Engineer: A tyrosine on one of the target's helices lies against several residues of our starting nanobody. The target is a cytochrome c domain-containing protein from Gammaproteobacteria.

Its sequence is: MTVVLASAAIADAGAAPTSIGGGAYTEEQAAAGKALFDRSCSTCHNADYYKTVFQTWRGQPLLYLFEQVMSAMPADNPGSFSDVEYESIMAYVLQITGFPAGDAPLSYSNGTMEEIAIEPAS

The starting binder is: QVQLVESGGGLVQAGGSLRLSCVVSGSISNVLRMGWYRQAPGKQRELVAAIRSGGIPYYVDSVKGRFTISKDNAKKTVYLQMNSLKPEDTADYFCNLVSRRDRVYHVWGQGTQVTVSS

This is the structural model for those sequences.
């Protein structure tokens, strides 16, 4: 019985993530986000801080946290990044807190963040 | 400038109902979402319910089936109908509005206290 190959017929888990644990950003986005994160000293929060954030926001749409970040960060000039830059920063935050990359890029404008649930870091 | 004014809080017995109202005053542009948060003594503020500009509601698990968020665009008002209230629902309830002009803003009300007695 070849049960291992039947998973593709039941769910499209790799095509459209439903949580931040399902590969919700790309390696390229996280790499771009690292440079932005490192340059912004006023956001000196480590991975442990963001793990606490994800615990607090668990179950909520990623969109809600993303819009909170857009309104509050960087602390010295809130809202000063482009949408693409905020996407990249969020991707880096997901990477450093231990969530996997995937093939689907994180995108604010396409509406998919509302369908991606926040979960606690392992 | 935008202001949020909550009303409808009070004391109610467990199993009872309350309806919170939040009236938006002032000029609004590009509202993305409105919602209700709550904060019990010694706890962090937490989301209760939210409704996007398209009218699709979100509820945290602890209130699903008991609370209903709705809006009346003509009155610029968002409601939270709270049924089957439990002592755990005791908190200060805050209206929130998220909008985008040049950047994303959060606007908060002053809060209205809900106390559910056993």
């Amino acid at each position: 019985m070849t049960v291992v190959l039947a998973s593709a017929a039941i769910a499209d888990a790799g095509a459209a993530p439903t949580s931040i644990g399902g590969g919700a950003y790309t390696e390229e986005q996280a790499a771009a986000g690292k440079a932005l994160f490192d340059r912004s000293c006023s956001t000196c929060h480590n991975a442990d801080y963001y793990k606490t954030v994800f615990q607090t926001w668990r179950g909520q749409p990623l969109l809600y946290l993303f819009e909170q970040v857009m309104s509050a960060m960087p602390a010295d000039n809130p809202g000063s990044f482009s949408d693409v830059e905020y996407e990249s920063i969020m991707a880096y935050v997901l990477q450093i807190t231990g969530f996997p990359a995937g093939d689907a890029p994180l995108s604010y404008s396409n509406g998919t963040m509302e369908e991606i649930a926040i979960e606690p870091a392992s | 400038q935008v202001q949020l004014v909550e009303s409808g809080g009070g004391l109610v017995q467990a199993g009872g109902s309350l309806r919170l109202s939040c009236v938006v005053s002032g000029s609004i542009s590009n509202v993305l979402r409105m919602g209700w948060y709550r904060q019990a003594p010694g706890k962090q503020r937490e989301l209760v319910a939210a409704i996007r500009s398209g009218g699709i509601p979100y509820y945290v698990d602890s209130v699903k089936g008991r609370f209903t968020i709705s809006k009346d665009n003509a009155k610029k008002t968002v409601y939270l109908q709270m049924n089957s209230l439990k002592p755990e629902d005791t908190a200060d309830y805050f209206c929130n509005l998220v909008s985008r002009r040049d950047r994303v803003y959060h606007v908060w009300g002053q809060g209205t206290q809900v106390t559910v007695s056993s």

Analyst: That is target Y64, numbering each chain sequentially rather than by an antibody scheme. All structures and binding changes here are computed predictions, not laboratory measurements.

Engineer: What does the binder mutation R33F do? In CDR1, R33 rests on target Y64 and forms a salt bridge with E67.

Analyst: It gives a large predicted loss, with no reliable placement of the binder. Phenylalanine cannot pair with target E67's charge, and apparently nothing here compensates.

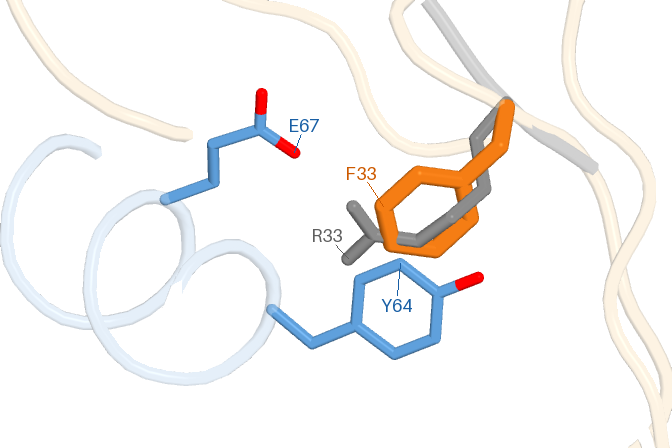
R33F overlaid on the earlier pose, with the old side chain gray, the new one orange and target Y64 and E67 blue. In every panel, a dashed line is a polar contact in that particular model; the text goes by what most predictions agree on, which may be fewer bonds.

Engineer: And Y58F in CDR2? The tyrosine hydrogen-bonds to the backbone of target G59 and lies against Q60, P61 and Y64.

Analyst: The modelled interaction gets stronger, and this mutant becomes the parent sequence. F58 still meets target P61 and Y64, suggesting that the ring is useful and the hydroxyl dispensable.

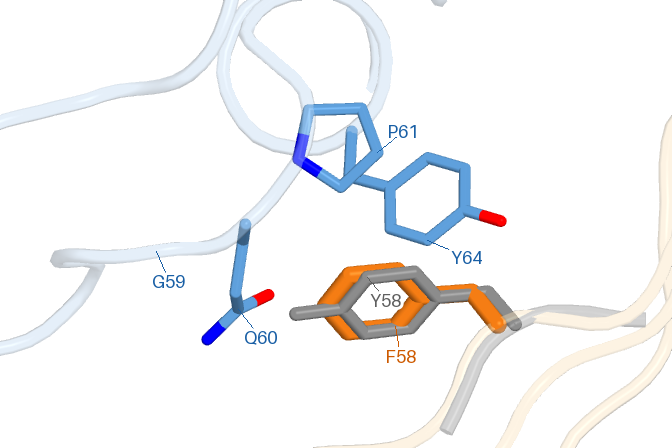
Y58F beside target G59, Q60, P61 and Y64.

Engineer: What about R33V, A50L and F58E together? All three old residues touch target Y64, including A50 in CDR2; R33 also pairs with target E67, and F58 meets P61.

Analyst: They are expected to reduce affinity sharply. No dependable pose emerges. Placing a charge where a ring was packed may hurt, but the mutations cannot be separated.

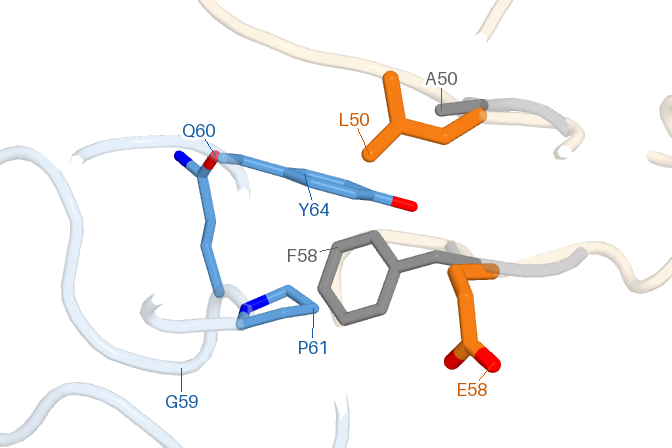
F58E and A50L overlaid on the earlier pose, near target P61 and Y64.

Engineer: Suppose only F58L is made, replacing the ring against target P61 and Y64.

Analyst: The predicted loss is large, and the binder's position becomes uncertain. Leucine is also nonpolar, so hydrophobicity alone seems insufficient.

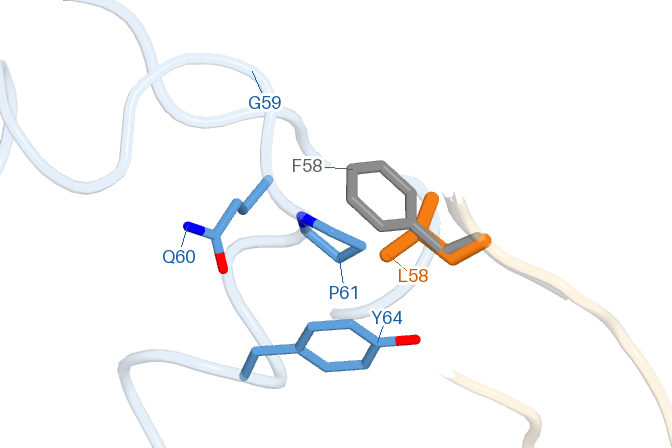
F58L overlaid on the earlier pose, near target P61 and Y64.

Engineer: How do R33L, G54N and V104L fare? R33 contacts target Y64 and E67, G54 in CDR2 has no lasting contact, and V104 in CDR3 touches target E67 and M70.

Analyst: They are predicted to be tolerated, with essentially no change, so the parent sequence stays. The pose differs: L33 grazes target Q68 and S71, N54 hydrogen-bonds to target Y64, and L104 meets target M70. This arrangement may offset the missing salt bridge.

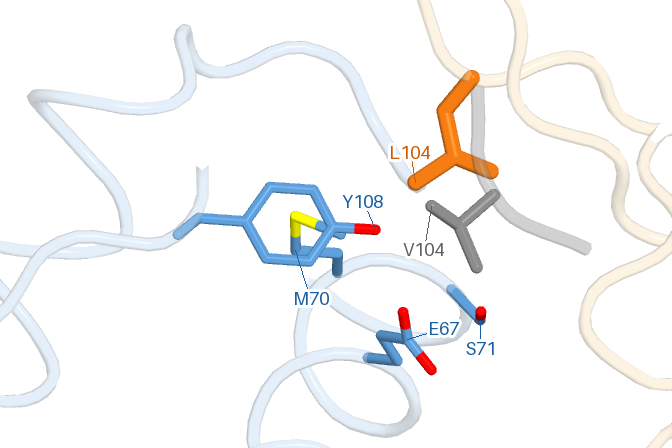
V104L among target E67, M70, S71 and Y108.

Engineer: Take R33M, F58S and R100M. R33 and F58 both lean on target Y64, while R100 in CDR3 forms a salt bridge with target D83.

Analyst: The modelled interaction gets much weaker, with no trustworthy pose. Two salt bridges and a ring are removed at once, and any of them could matter.

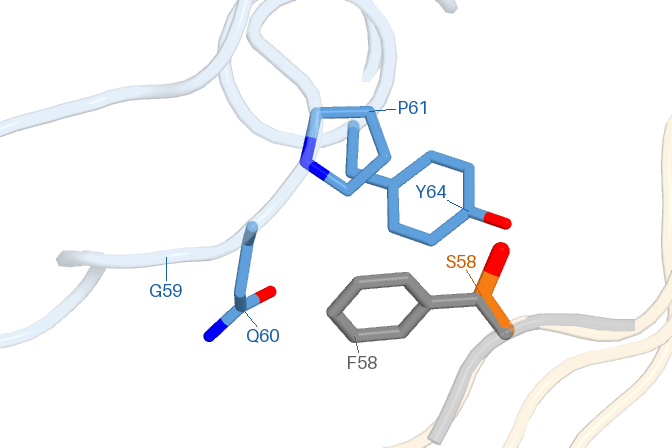
F58S overlaid on the earlier pose, near target P61 and Y64.

Engineer: And I56N, F58N and R103V? I56 in CDR2 has no regular partner, F58 touches target P61 and Y64, and R103 in CDR3 lies along target P78 and G79, hydrogen-bonding to the P78 backbone.

Analyst: This mutant is predicted to diminish binding. N56 finds no steady partner, N58 keeps both neighbors, and V103 retains only target G79. The lost hydrogen bond or the lost ring could be responsible.

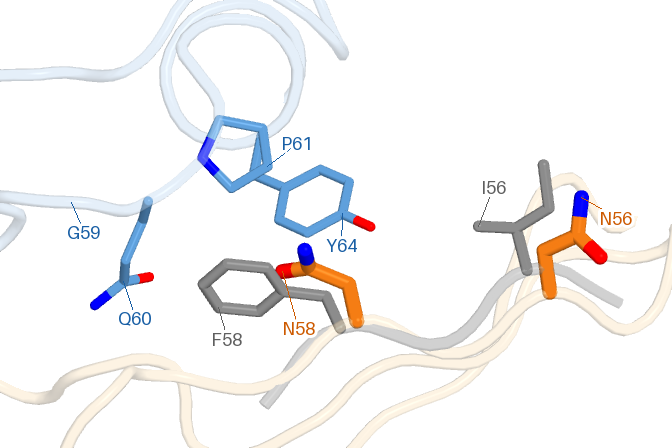
F58N and I56N with target G59, Q60, P61 and Y64.

Engineer: What does V104F do alone, enlarging the valine that touches target E67 and M70?

Analyst: It is predicted to be severely damaging, leaving the binding geometry unresolved. Perhaps the ring lacks room in this parent sequence's pose.

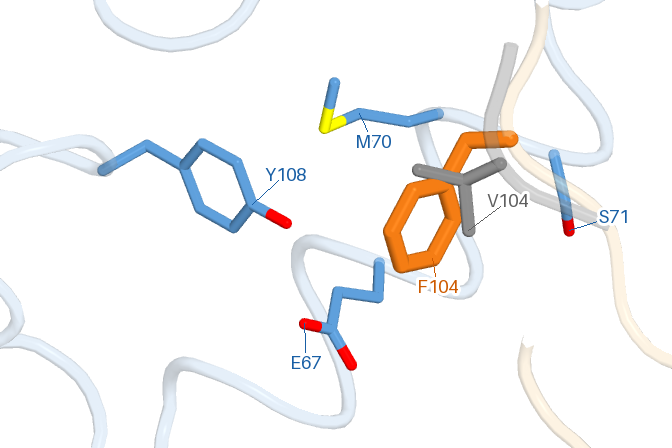
V104F among target E67, M70, S71 and Y108.

Engineer: And V104Y, at that same contact with target E67 and M70?

Analyst: Again there is a large predicted loss and no settled pose. Adding a hydroxyl offers no rescue, consistent with a problem of bulk in this setting.

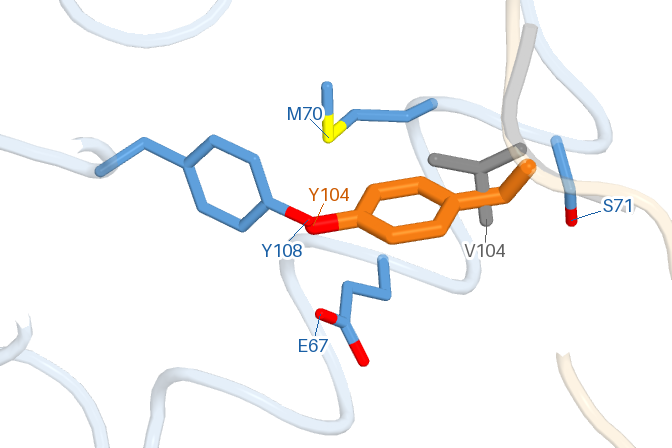
V104Y overlaid on the earlier pose, near target E67, M70, S71 and Y108.

Engineer: Consider R33K, R100F and H106N. The arginines pair with target E67 and D83 respectively, and H106 in CDR3 hydrogen-bonds to target Q68.

Analyst: Affinity is expected to fall steeply. The binder cannot be placed reliably, so new contacts offer no explanation. Lysine preserves one charge, but three polar contacts are altered together.

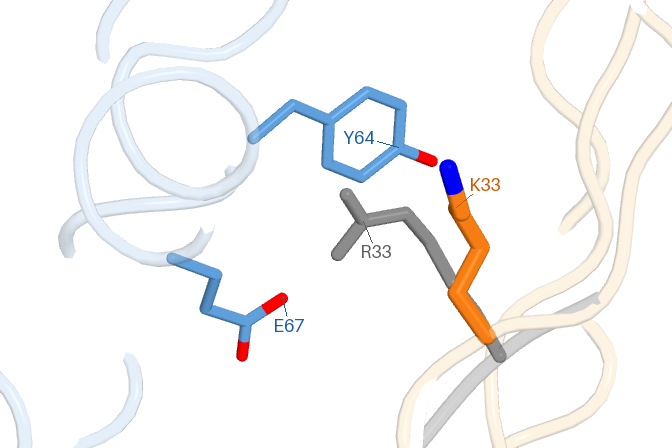
R33K overlaid on the earlier pose, near target Y64 and E67.

Engineer: What about R33K with R52Y and H106R? R33 and H106 engage target E67 and Q68, and R52 in CDR2 forms a salt bridge with target E114.

Analyst: That combination is predicted to diminish binding greatly, and its pose is doubtful. Tyrosine cannot keep the salt bridge, though its share of the effect is unknown.

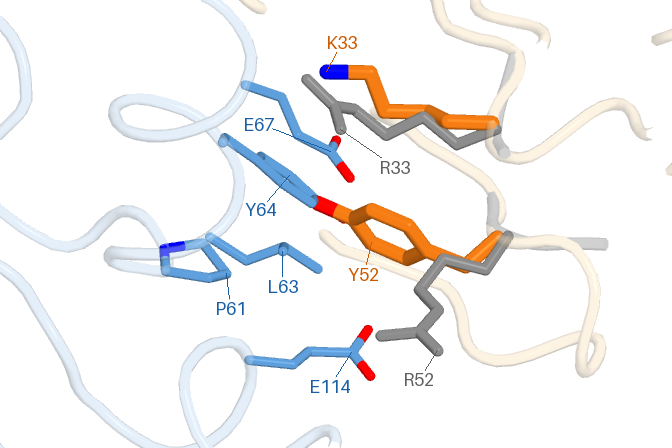
R52Y and R33K overlaid on the earlier pose, near target Y64, E67 and E114.

Engineer: How about L32F, R100Q and V104L? L32 in CDR1 just brushes target E67 and Y108, R100 pairs with target D83, and V104 meets target E67 and M70.

Analyst: A large predicted loss follows, without a clear pose. V104L appeared in a tolerated mutant, so suspicion leans toward the other two, although that mutant sat differently.

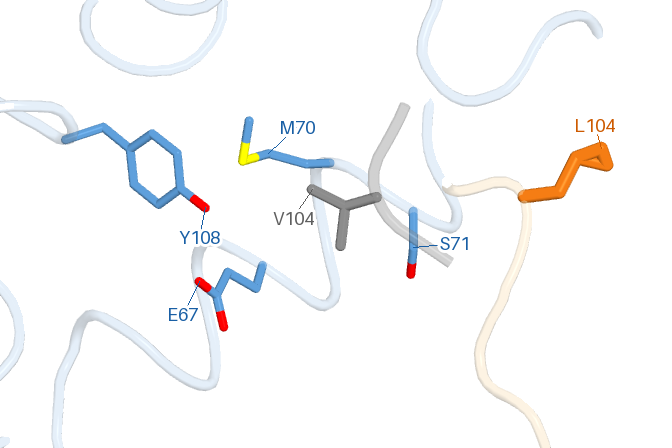
V104L overlaid on the earlier pose, near target E67, M70, S71 and Y108.

Engineer: What does R100Q do by itself, replacing the partner of target D83?

Analyst: The modelled interaction gets far weaker and loses its defined pose. Glutamine is polar but neutral, which suggests that this contact needs arginine's charge or reach.

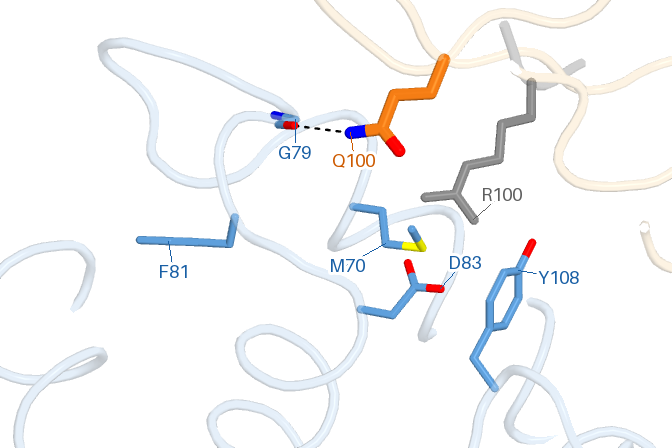
R100Q with target G79, F81, D83 and Y108.

Engineer: And F58I, at the ring lying against target P61 and Y64?

Analyst: It is expected to reduce affinity heavily, with no convincing placement. As with leucine, a branched aliphatic side chain seems a poor substitute for a flat ring.

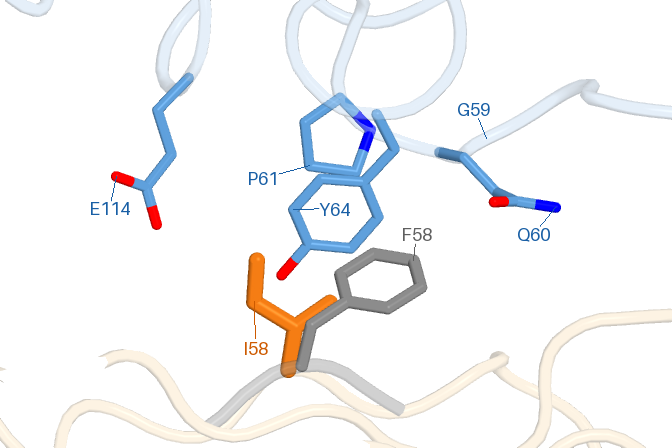
F58I with target Q60, P61, Y64 and E114.

Engineer: Take L32D, R33K and R103G. L32 lightly touches target E67 and Y108, R33 contacts target Y64 and E67, and R103 holds the target's P78 and G79 loop.

Analyst: They are predicted to be very damaging, and the pose is uncertain. Aspartate might repel target E67, and glycine has no side chain for the loop, but neither effect is isolated.

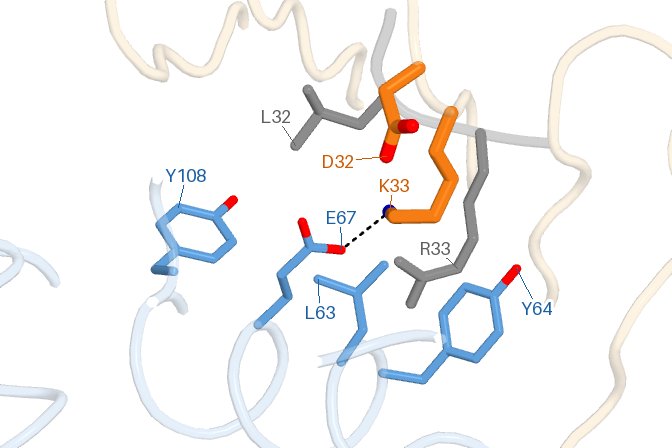
R33K and L32D with target L63, Y64, E67 and Y108.

Engineer: What about I56K? That isoleucine makes no consistent target contact.

Analyst: It is predicted to boost binding, and joins Y58F in the parent sequence. K56 forms a salt bridge with target E115, while binder R103 gains a hydrogen bond to target N77. The positive charge probably suits the target's acidic E114 and E115 patch.

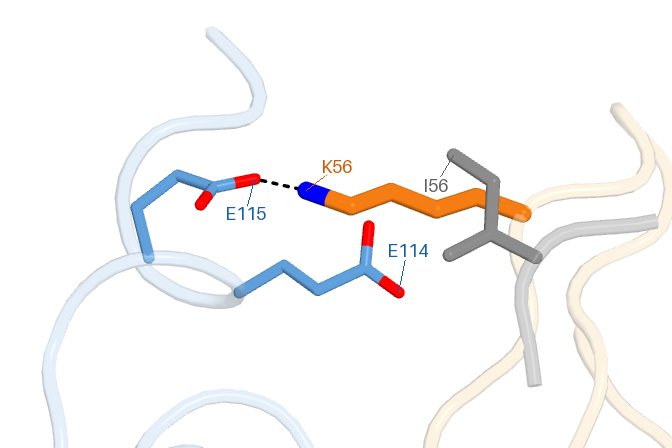
I56K beside target E114 and E115.

Engineer: And R33F, G54S and V104F? R33 contacts target Y64 and E67, G54 has no stable partner, and V104 touches target E67, M70 and S71.

Analyst: This is a large predicted gain, and all three enter the parent sequence. The pose shifts. F33 lies on target E67 and Q68, F104 nestles among target F66, E67, S71, Y86 and Y108, and S54 has no steady contact. Binder L32 now presses on target E67, and framework Y37 hydrogen-bonds to target Q68. Framework L47 leaves target Q60 and Y64 for W57, and binder A50 also leaves Y64.

R33F and V104F each gave a large predicted loss alone in earlier parent sequences. Releasing the R33 salt bridge may let the binder move so that F104 reaches the aromatic cluster. However, S54 and the inherited K56 could contribute, so no single mutation earns the credit.

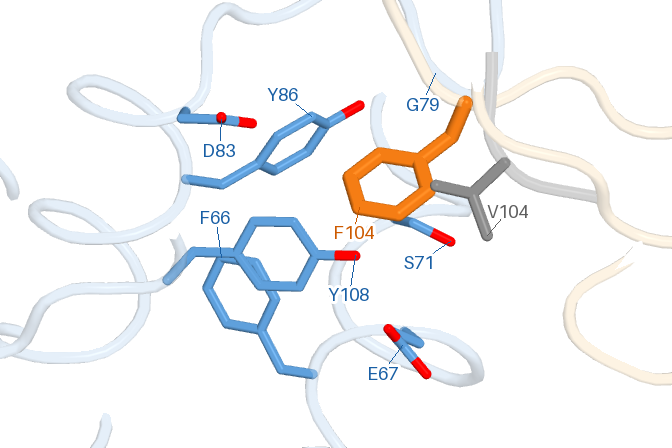
V104F among target F66, E67, S71, Y86 and Y108.

Engineer: What happens with F33Y, F58G and F104T? F33 touches target E67 and Q68, F58 now rests on target T56, W57 and Q60, and F104 occupies that cluster.

Analyst: The modelled interaction gets much weaker, with no reliable pose. Removing two rings probably costs considerable packing, and the hydroxyl added at position 33 cannot be judged separately.

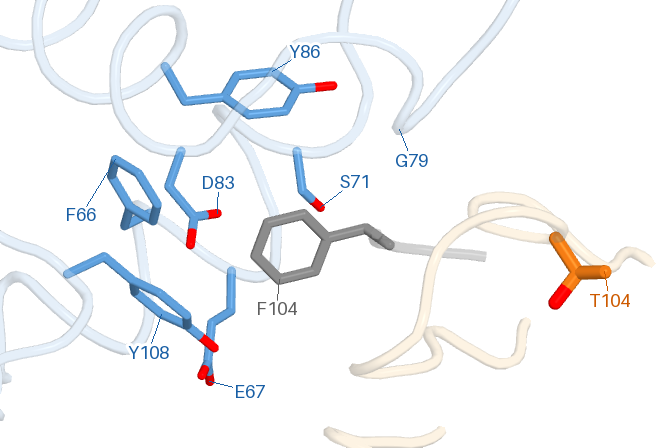
F104T overlaid on the earlier pose, near target F66, Y86 and Y108.

Engineer: Which design comes out best overall?

Analyst: The one carrying R33F, G54S, I56K, Y58F and V104F, which has a confidently modelled interface and a large predicted gain over the start.

Its sequence is: QVQLVESGGGLVQAGGSLRLSCVVSGSISNVLFMGWYRQAPGKQRELVAAIRSSGKPFYVDSVKGRFTISKDNAKKTVYLQMNSLKPEDTADYFCNLVSRRDRFYHVWGQGTQVTVSS

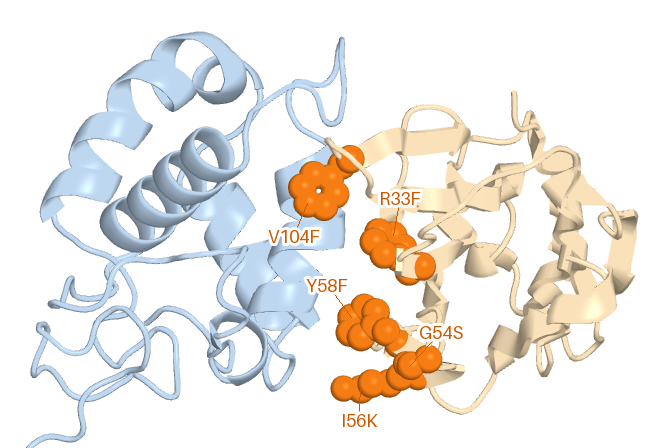
The whole final complex, with the target pale blue, the binder pale orange and side chains that differ from the start as orange spheres.

Engineer: So what does this target want from a binder?

Analyst: The predictions favor aromatic packing supported by polar contacts. That means phenylalanine at binder position 104 against target F66, Y86 and Y108, at 33 against target E67 and Q68, and at 58 against target T56, W57 and Q60.

In CDR3, they favor R100 paired with target D83. The best model also keeps R103 hydrogen-bonded to the target's P78 and G79 backbone, and H106 to target S71, though neither is mutated alone. Binder R52 now supplies the salt bridge to target E67, and framework D61 pairs with target R58, despite binder K64 placing a like charge nearby. Lysine is favored at binder position 56, although in the shifted pose it rests on target Y64 instead of pairing with E115.

The predictions argue against neutralizing R100, replacing the ring at 58 with a nonaromatic side chain, or introducing F33 or F104 singly. They favor those two rings as part of a combination, in a pose that accommodates both.